Engineer: The target is a sulfurtransferase from Riesia.

Target sequence: MNELKKDLYKKDKEGFIKYPENWNQKVAFELAKLEGIELTMDHWKIINLIRKFYFKFGIFPKMRDLDEFLYKMYGNRLSSRKLYQLFPKNPIFQASKIAGLPKPTVCI

Starting nanobody: QVQLVESGGGLVQVGGSLRLSCVVSGSISENSFMGWYRQAPGKRREMVADILTIGVTGYAGSVKGRFTISRDNAKKTSYLQMNNVKPEDTGVYYCRLDQIYDYWGQGTQVTVSS

In silico complex, binder last:
């Protein structure tokens, strides 16, 4: 049992962890390091938002969903330009990885 | 049931200091944000400060350098230290626990008098 739990924090080639339920904020720093991203509070809000969306709806948000949900939850809007500044390669894909969620099958 | 209880609000003179506290009863996720929001008359509720379980903080630009958020995870408590207060800091301050669900306190009034 304990050895299986240790394996749950292992990452695949793309940096995704196997089991999202074992994620925590400290693990997020390690995942972000692999992506070359230094986490700021703006990153954390997006990460938290994607996790909440996924656990509530069972799917990943599209960019429009992320903007609308961010506005509803925090009263802020982020342009797609700002999102790509935070997550340069692919905001949904990178944020989902750092959020410890399964690999998205449909991005954007 | 998760409940949030704010304390420490009241009247404070311009330039003075006030410390708000928020105690959570019930379960807190290790992945939660605790935070403080405020609402002035006729305005939308706005973020003042947030803090993660691991101690990462964020502030509204209007309060940076004057307010400090902190959190004691063992006591399930967040604190907002308000220094050098200004008239525009007047409003109802709400404690927030942001985890799977959002939980809000009832609010505590802060009034900055000149």
């Amino acid at each position: 049992m304990n050895e299986l739990k240790k394996d749950l924090y292992k990452k695949d080639k793309e940096g995704f962890i196997k089991y999202p339920e074992n994620w925590n904020q400290k693990v997020a720093f390690e995942l972000a390091k692999l992506e070359g991203i230094e986490l700021t509070m703006d990153h954390w809000k997006i990460i938290n938002l994607i996790r909440k969306f996924y656990f509530k709806f069972g799917i990943f948000p599209k960019m429009r969903d992320l903007d609308e949900f961010l506005y509803k939850m925090y009263g802020n809007r982020l342009s797609s330009r700002k999102l790509y500044q935070l997550f340069p390669k692919n905001p949904i894909f990178q944020a989902s990885k750092i959020a410890g969620l399964p690999k998205p099958t449909v991005c954007i | 049931q998760v409940q949030l209880v704010e304390s420490g609000g009241g009247l404070v003179q311009v330039g003075g200091s006030l410390r708000l506290s928020c105690v959570v009863s019930g379960s807190i996720s290790e992945n939660s944000f605790m935070g403080w929001y405020r609402q002035a008359p006729g305005k939308r509720r706005e973020m003042v400060a947030d803090i993660l379980t691991i101690g990462v903080t964020g502030y509204a630009g209007s309060v940076k350098g004057r307010f400090t958020i902190s959190r004691d995870n063992a006591k399930k408590t967040s604190y907002l230290q308000m220094n050098n207060v200004k008239p525009e800091d007047t409003g109802v301050y709400y404690c927030r626990l942001d985890q799977i669900y959002d939980y809000w306190g009832q609010g505590t009034q802060v009034t900055v008098s000149s």

Analyst: All structures and effects on binding here are computed rather than measured, reflecting how a structure prediction model judges the interface.

Engineer: What happens with leucine 52 to isoleucine and threonine 53 to arginine, in the binder's CDR2?

Analyst: The pair is predicted to impair binding, so the starting design remains the template for further substitutions. Ile52 still rests against target Gln25, Met41 and Trp44, and Arg53 keeps the backbone hydrogen bond to Gln25, leaving the decline unexplained.

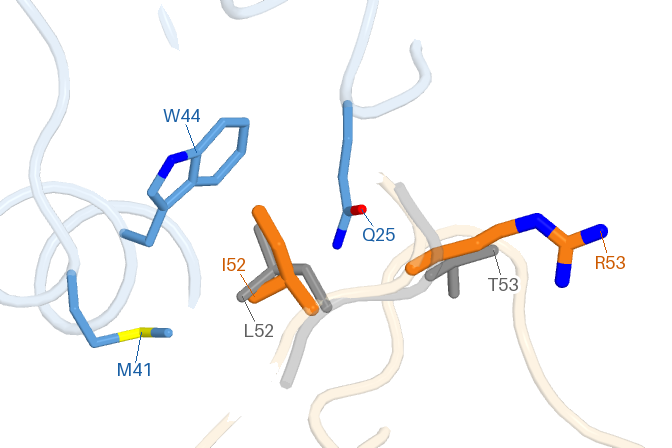
Leucine 52 to isoleucine and threonine 53 to arginine, old side chains gray and new ones orange, with target Gln25, Met41 and Trp44 in blue. Each close-up shows one of several predicted models, with close polar atoms joined by dashes; the text counts only contacts that most of the models share.

Engineer: And leucine 52 to isoleucine with glycine 58 to arginine, also in CDR2?

Analyst: That is a poorer predicted binder. Arg58 gains packing against target Met41 and a salt bridge to Asp42, but approaches the target's positive Lys45, which may repel it. Binder Ser32 also loses its hydrogen bond to target Gln25.

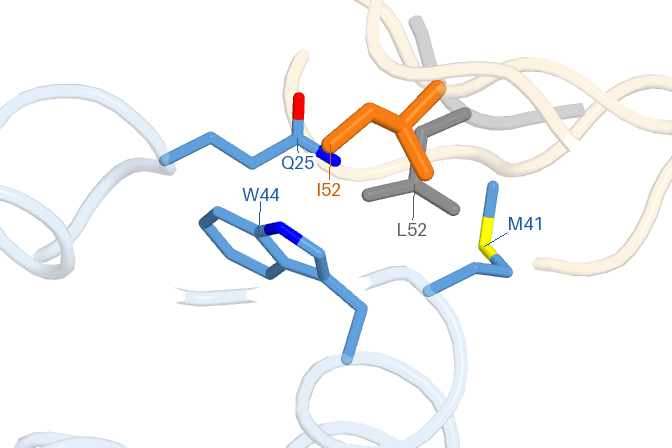
Leucine 52 to isoleucine, beside target Gln25, Met41 and Trp44.

Engineer: What about serine 32 to tyrosine in CDR1, with arginine 96 to isoleucine in CDR3?

Analyst: This is expected to be a far weaker binder. The original residues hydrogen-bond to target Gln25 and Met73, respectively. The candidate cannot be placed reliably, so its contacts are unknown.

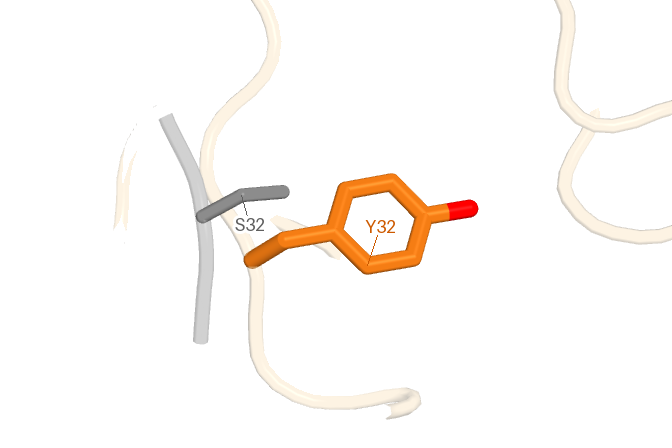
Serine 32 to tyrosine, with no target residue near enough to draw.

Engineer: Glutamate 30 to arginine in CDR1, plus isoleucine 100 to phenylalanine in CDR3?

Analyst: Together they are predicted to be harmful. Phe100 settles against target Phe55, but Arg30 only grazes target Asn24, where Glu30 packs. The aromatic contact may not repay that loss.

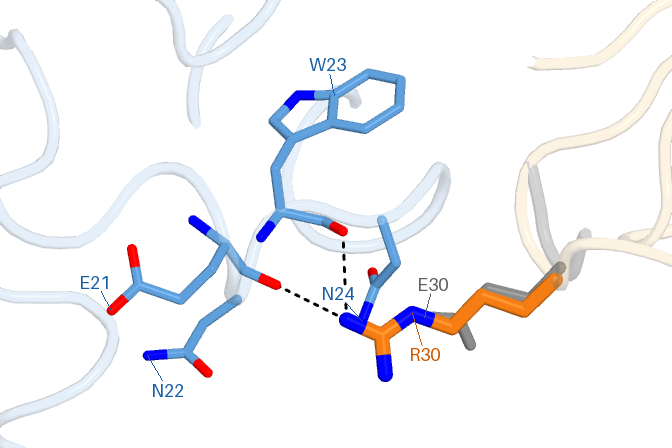
Glutamate 30 to arginine, near target Asn22, Trp23 and Asn24.

Engineer: How does phenylalanine 33 to leucine in CDR1 fare with arginine 96 to proline?

Analyst: It is predicted to impair binding severely. Position 33 trades target Trp44, Lys45 and Asn48 for Tyr74, while Pro96 loses the hydrogen bond to the target's Met73 backbone. Proline may also distort the base of CDR3.

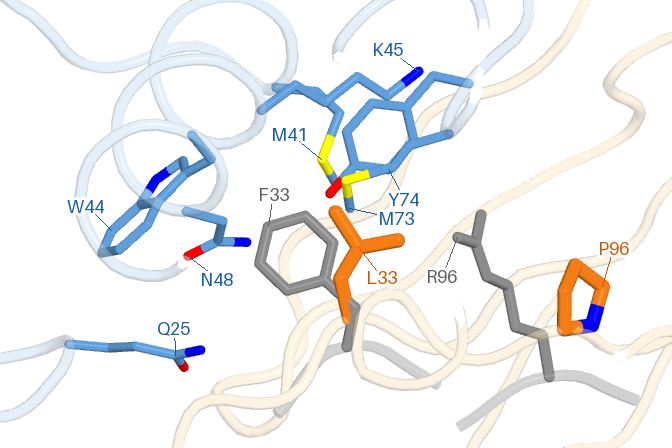
Phenylalanine 33 to leucine and arginine 96 to proline, with target Trp44, Lys45, Asn48, Met73 and Tyr74.

Engineer: And phenylalanine 33 to methionine alone?

Analyst: That is predicted to improve binding, and it becomes the template. Met33 lies against target Met41 and Tyr74 instead of Trp44, Lys45 and Asn48. A flexible hydrophobic chain may fit between these helical residues better than a rigid ring.

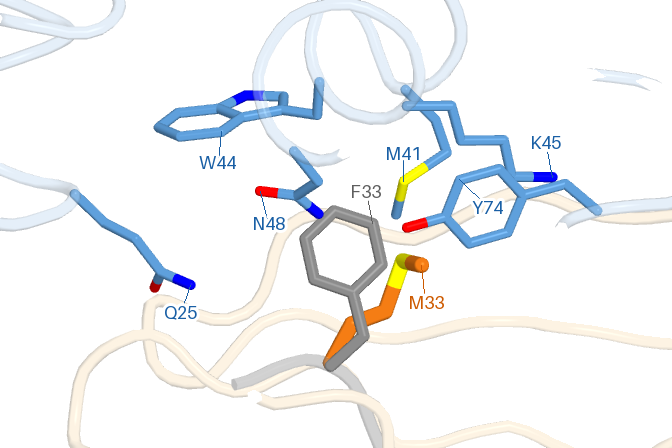
Phenylalanine 33 to methionine, among target Met41, Trp44, Lys45, Asn48 and Tyr74.

Engineer: Asparagine 31 to tyrosine in CDR1, with aspartate 50 to phenylalanine in CDR2?

Analyst: A much poorer predicted binder results, with no dependable placement. In the template, Asn31 hydrogen-bonds to target Gln25 and Asp50 forms a salt bridge with target Lys45. Bulky aromatics probably cannot reproduce those polar interactions.

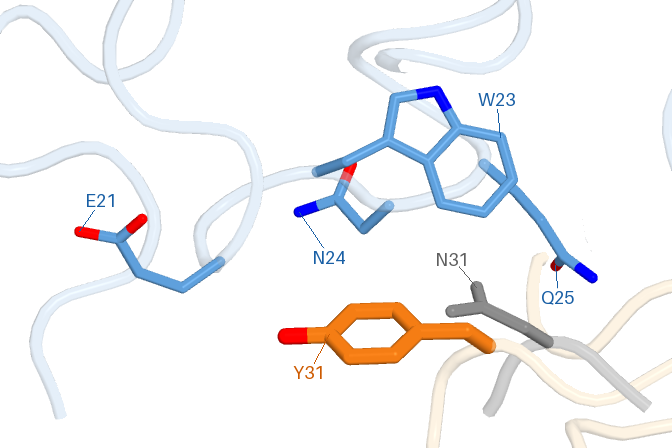
Asparagine 31 to tyrosine, beside target Trp23, Asn24 and Gln25.

Engineer: What of threonine 53 to valine and isoleucine 54 to leucine, both in CDR2?

Analyst: They are predicted to be harmless, though the template stays. Val53 keeps the bond to target Gln25, which needs only its backbone. Leu54 loses its own Gln25 bond and exchanges target Trp44 for Lys26, while binder Met33 gains target Lys45, perhaps compensating.

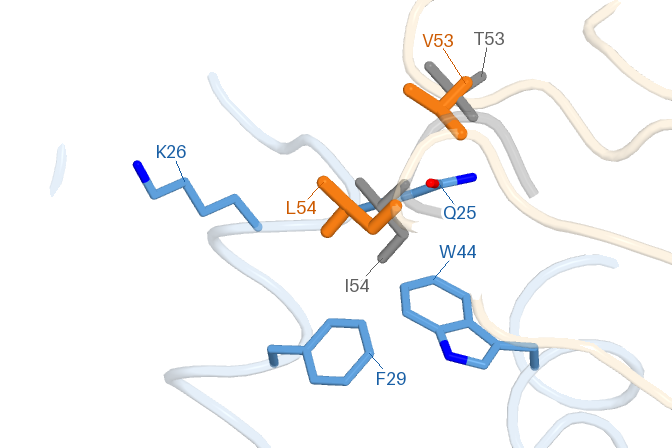
Isoleucine 54 to leucine and threonine 53 to valine, with target Gln25, Lys26, Phe29 and Trp44.

Engineer: Asparagine 31 to glutamate, together with isoleucine 54 to valine?

Analyst: This candidate is expected to be a weaker binder. Glu31 retains target Trp23 but drops asparagine's hydrogen bonds to Gln25. The shorter Val54 keeps target Phe29 but no longer packs against Gln25 or Trp44. Either loss could matter.

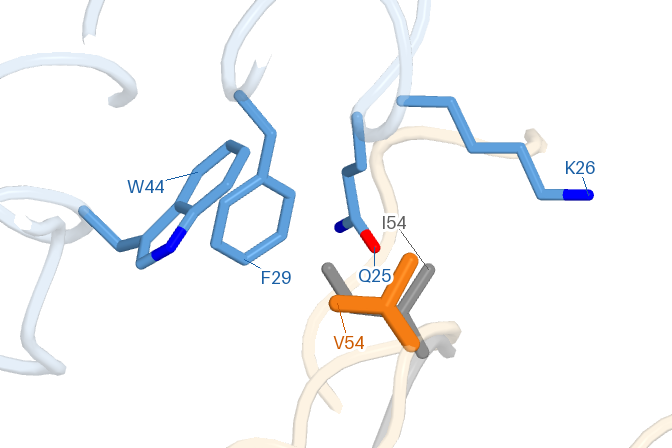
Isoleucine 54 to valine, near target Gln25, Phe29 and Trp44.

Engineer: How about isoleucine 54 to methionine and isoleucine 100 to aspartate?

Analyst: The pair is predicted to be helpful, and both enter the template. Met54 holds target Gln25 and Phe29 but gives up Trp44, and Asp100 makes no lasting contact. Elsewhere, binder Met33, Val56 and Asp102 gain packing against target Lys45, Thr40 and Met73, respectively. The interface may settle differently, but neither substitution can be credited alone.

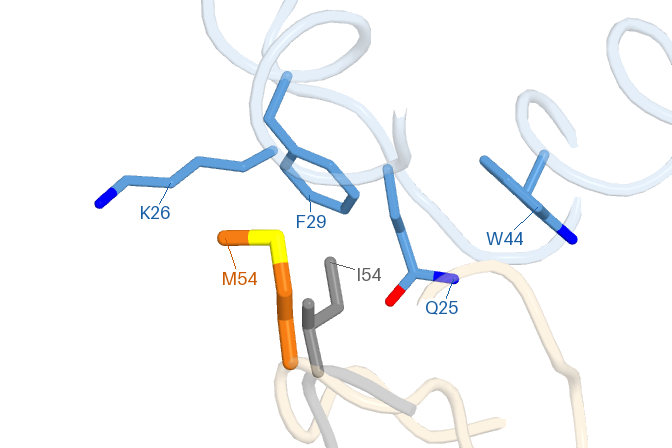
Isoleucine 54 to methionine, beside target Gln25, Phe29 and Trp44.

Engineer: Glutamate 30 to serine with methionine 54 to leucine?

Analyst: These are predicted to impair binding. Ser30 loses the packing against target Asn24, and Leu54 lets go of target Phe29. Binder contacts with target Thr40, Lys45 and Lys52 also drop away, suggesting a wider loosening.

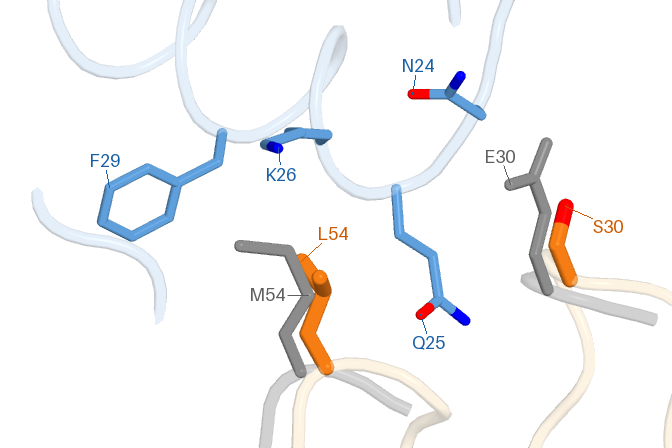
Methionine 54 to leucine and glutamate 30 to serine, with target Asn24, Gln25 and Phe29.

Engineer: What does valine 56 to isoleucine do in CDR2?

Analyst: Predicted binding is essentially unchanged, and the template keeps valine. Both branched side chains lean on target Thr40, so the extra carbon appears to add little.

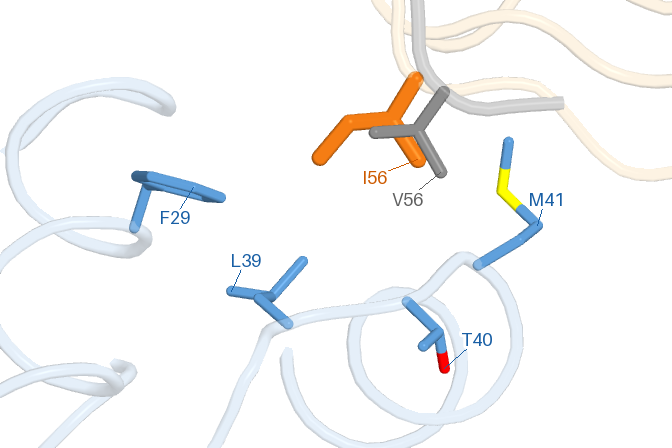
Valine 56 to isoleucine, near target Phe29, Leu39, Thr40 and Met41.

Engineer: And threonine 53 to valine with valine 56 to proline?

Analyst: That combination is predicted to be very harmful. Position 56 shifts from target Thr40 to Phe29, and binder residues 53 and 54 lose their backbone bonds to target Gln25. Since Val53 keeps its bond in an earlier candidate, proline reshaping the loop is the likelier cause.

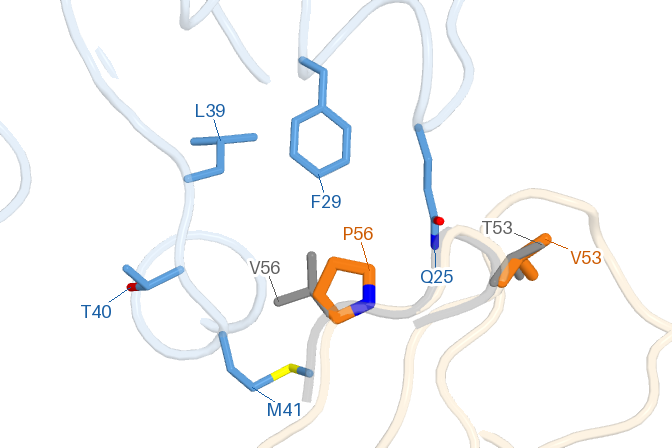
Valine 56 to proline and threonine 53 to valine, with target Gln25, Phe29 and Thr40.

Engineer: Asparagine 31 to arginine, plus glutamine 99 to tyrosine in CDR3?

Analyst: A far weaker binder is expected. Tyr99 preserves the backbone bond to target Lys52. Arg31 loses asparagine's side-chain bond to the target's Gln25 backbone and sits near target Arg51, where like charges may repel.

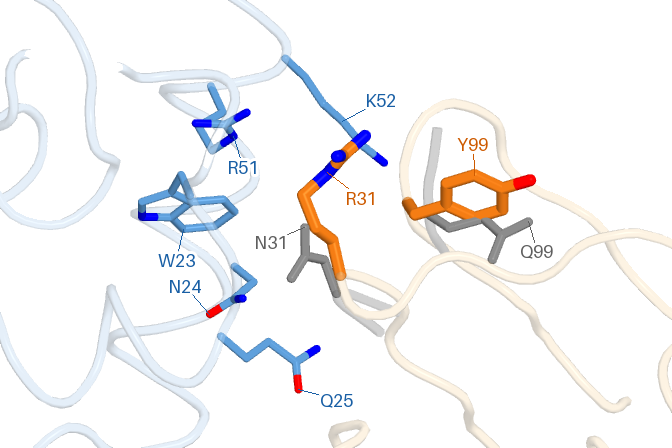
Asparagine 31 to arginine and glutamine 99 to tyrosine, with target Trp23, Gln25, Arg51 and Lys52.

Engineer: What about leucine 52 to tyrosine by itself?

Analyst: It is predicted to impair binding greatly, and no trustworthy arrangement emerges. Leucine nestles among target Gln25, Met41 and Trp44, a space probably too tight for tyrosine's ring.

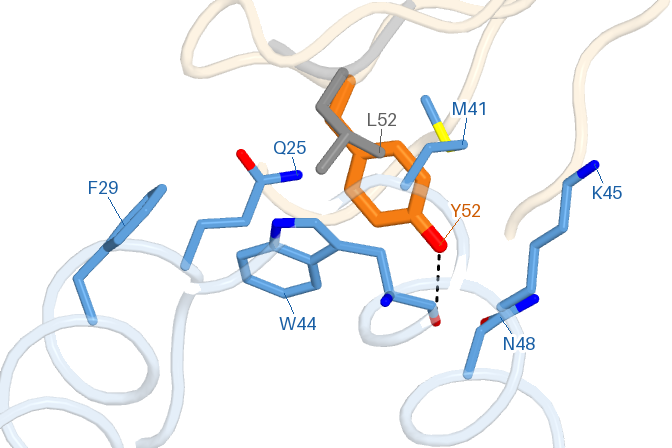
Leucine 52 to tyrosine, among target Gln25, Met41 and Trp44.

Engineer: Threonine 57 to methionine, in CDR2?

Analyst: This gives a poorer predicted binder. Either residue merely brushes target Met41, but binder Val56 loses target Thr40. Threonine may help by holding its neighbour in position.

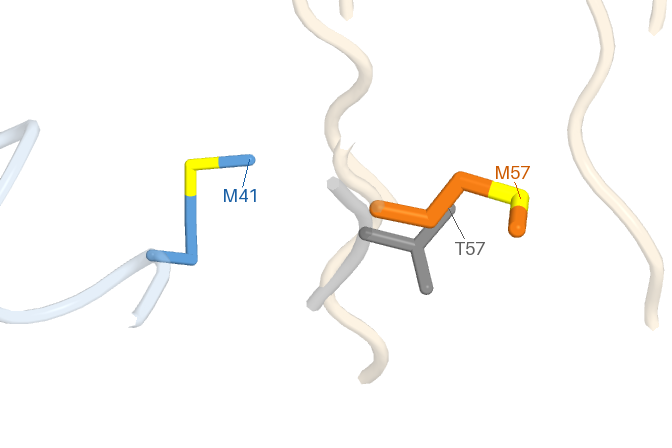
Threonine 57 to methionine, beside target Met41.

Engineer: And methionine 54 to isoleucine, with tyrosine 101 to serine in CDR3?

Analyst: The candidate is expected to be a stronger binder and becomes the template. The restored Ile54 keeps target Gln25 and Phe29 and adds Lys26. Position 101 has no persistent contact before or after. The added packing may help, but an indirect effect of serine cannot be separated from it.

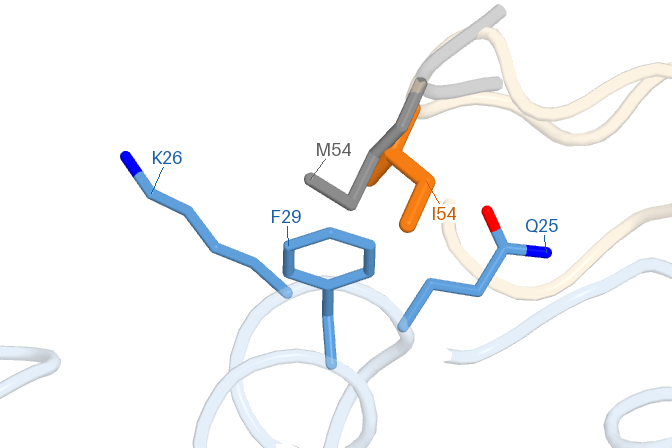
Methionine 54 to isoleucine, with target Gln25, Lys26 and Phe29.

Engineer: Leucine 52 to glycine and isoleucine 54 to proline?

Analyst: They are predicted to be highly harmful, leaving the binder's position uncertain. Glycine removes the side chain that meets target Met41 and Trp44, and proline may disrupt the backbone bonding to target Gln25.

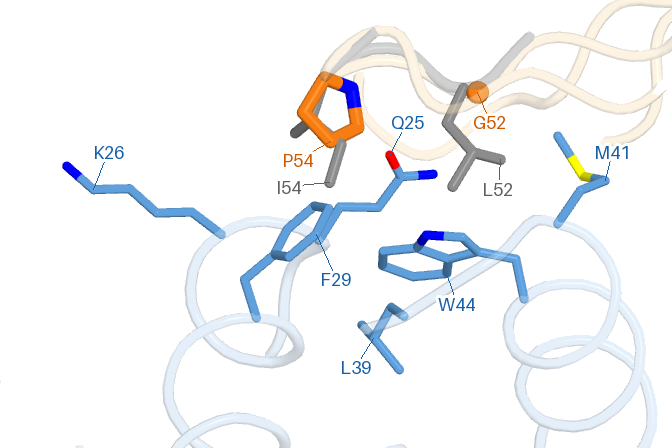
Isoleucine 54 to proline and leucine 52 to glycine, near target Gln25, Phe29, Met41 and Trp44.

Engineer: Leucine 52 to arginine, with aspartate 98 to glutamate in CDR3?

Analyst: This is a far poorer predicted binder, without a reliable modelled complex. Arginine brings charge to leucine's largely hydrophobic site. The longer glutamate may misalign Asp98's hydrogen bonds to target Asn48 and Tyr74 and its salt bridge to target Lys52.

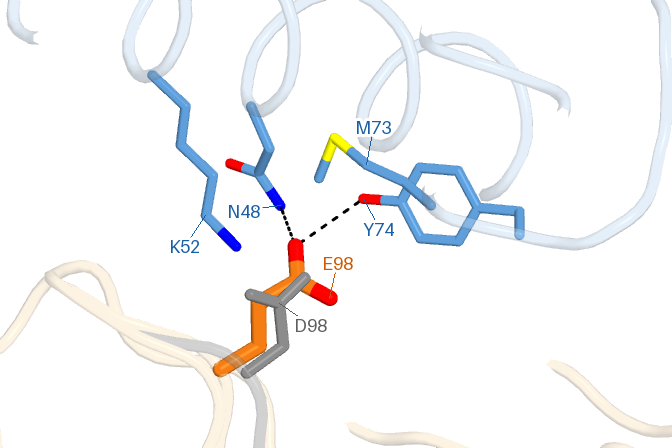
Aspartate 98 to glutamate, beside target Asn48, Lys52 and Tyr74.

Engineer: Which design comes out best overall?

Analyst: The one carrying phenylalanine 33 to methionine, isoleucine 100 to aspartate and tyrosine 101 to serine, with position 54 back at isoleucine. It is expected to be a far stronger binder than the start, and its modelled interface is confident.

Final sequence: QVQLVESGGGLVQVGGSLRLSCVVSGSISENSMMGWYRQAPGKRREMVADILTIGVTGYAGSVKGRFTISRDNAKKTSYLQMNNVKPEDTGVYYCRLDQDSDYWGQGTQVTVSS

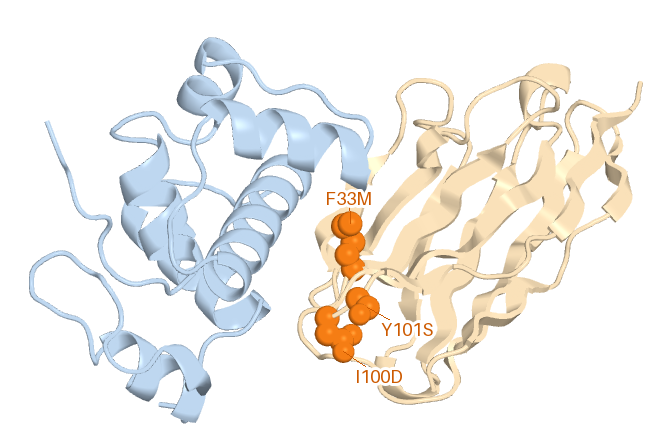
The whole final complex, target pale blue and binder pale orange, with side chains that differ from the start as orange spheres.

Engineer: So what does this target want from a binder?

Analyst: The predictions favor hydrogen bonds around target Gln25, supplied by binder Asn31 and the backbone at 32, 53 and 54. They also favor medium-sized hydrophobic side chains: methionine at 33 against target Met41, Lys45 and Tyr74, leucine at 52 against target Met41 and Trp44, isoleucine or a similar residue at 54 reaching target Phe29, and valine or isoleucine at 56 on target Thr40.

The best predicted binder keeps aspartates at 50 and 98 facing target Lys45 and Lys52, Arg96 bonded to target Met73, and framework Arg44 bonded to target Tyr71. Small polar residues appear to suit 100 and 101, though neither is changed alone.

The predictions argue against tyrosine at 52 and methionine at 57. With less certainty, because the evidence comes from paired substitutions, they also discourage other replacements of Leu52, replacing Asn31 or Glu30, putting proline at 54, 56 or 96, and bringing positive charge near target Lys45 or Arg51.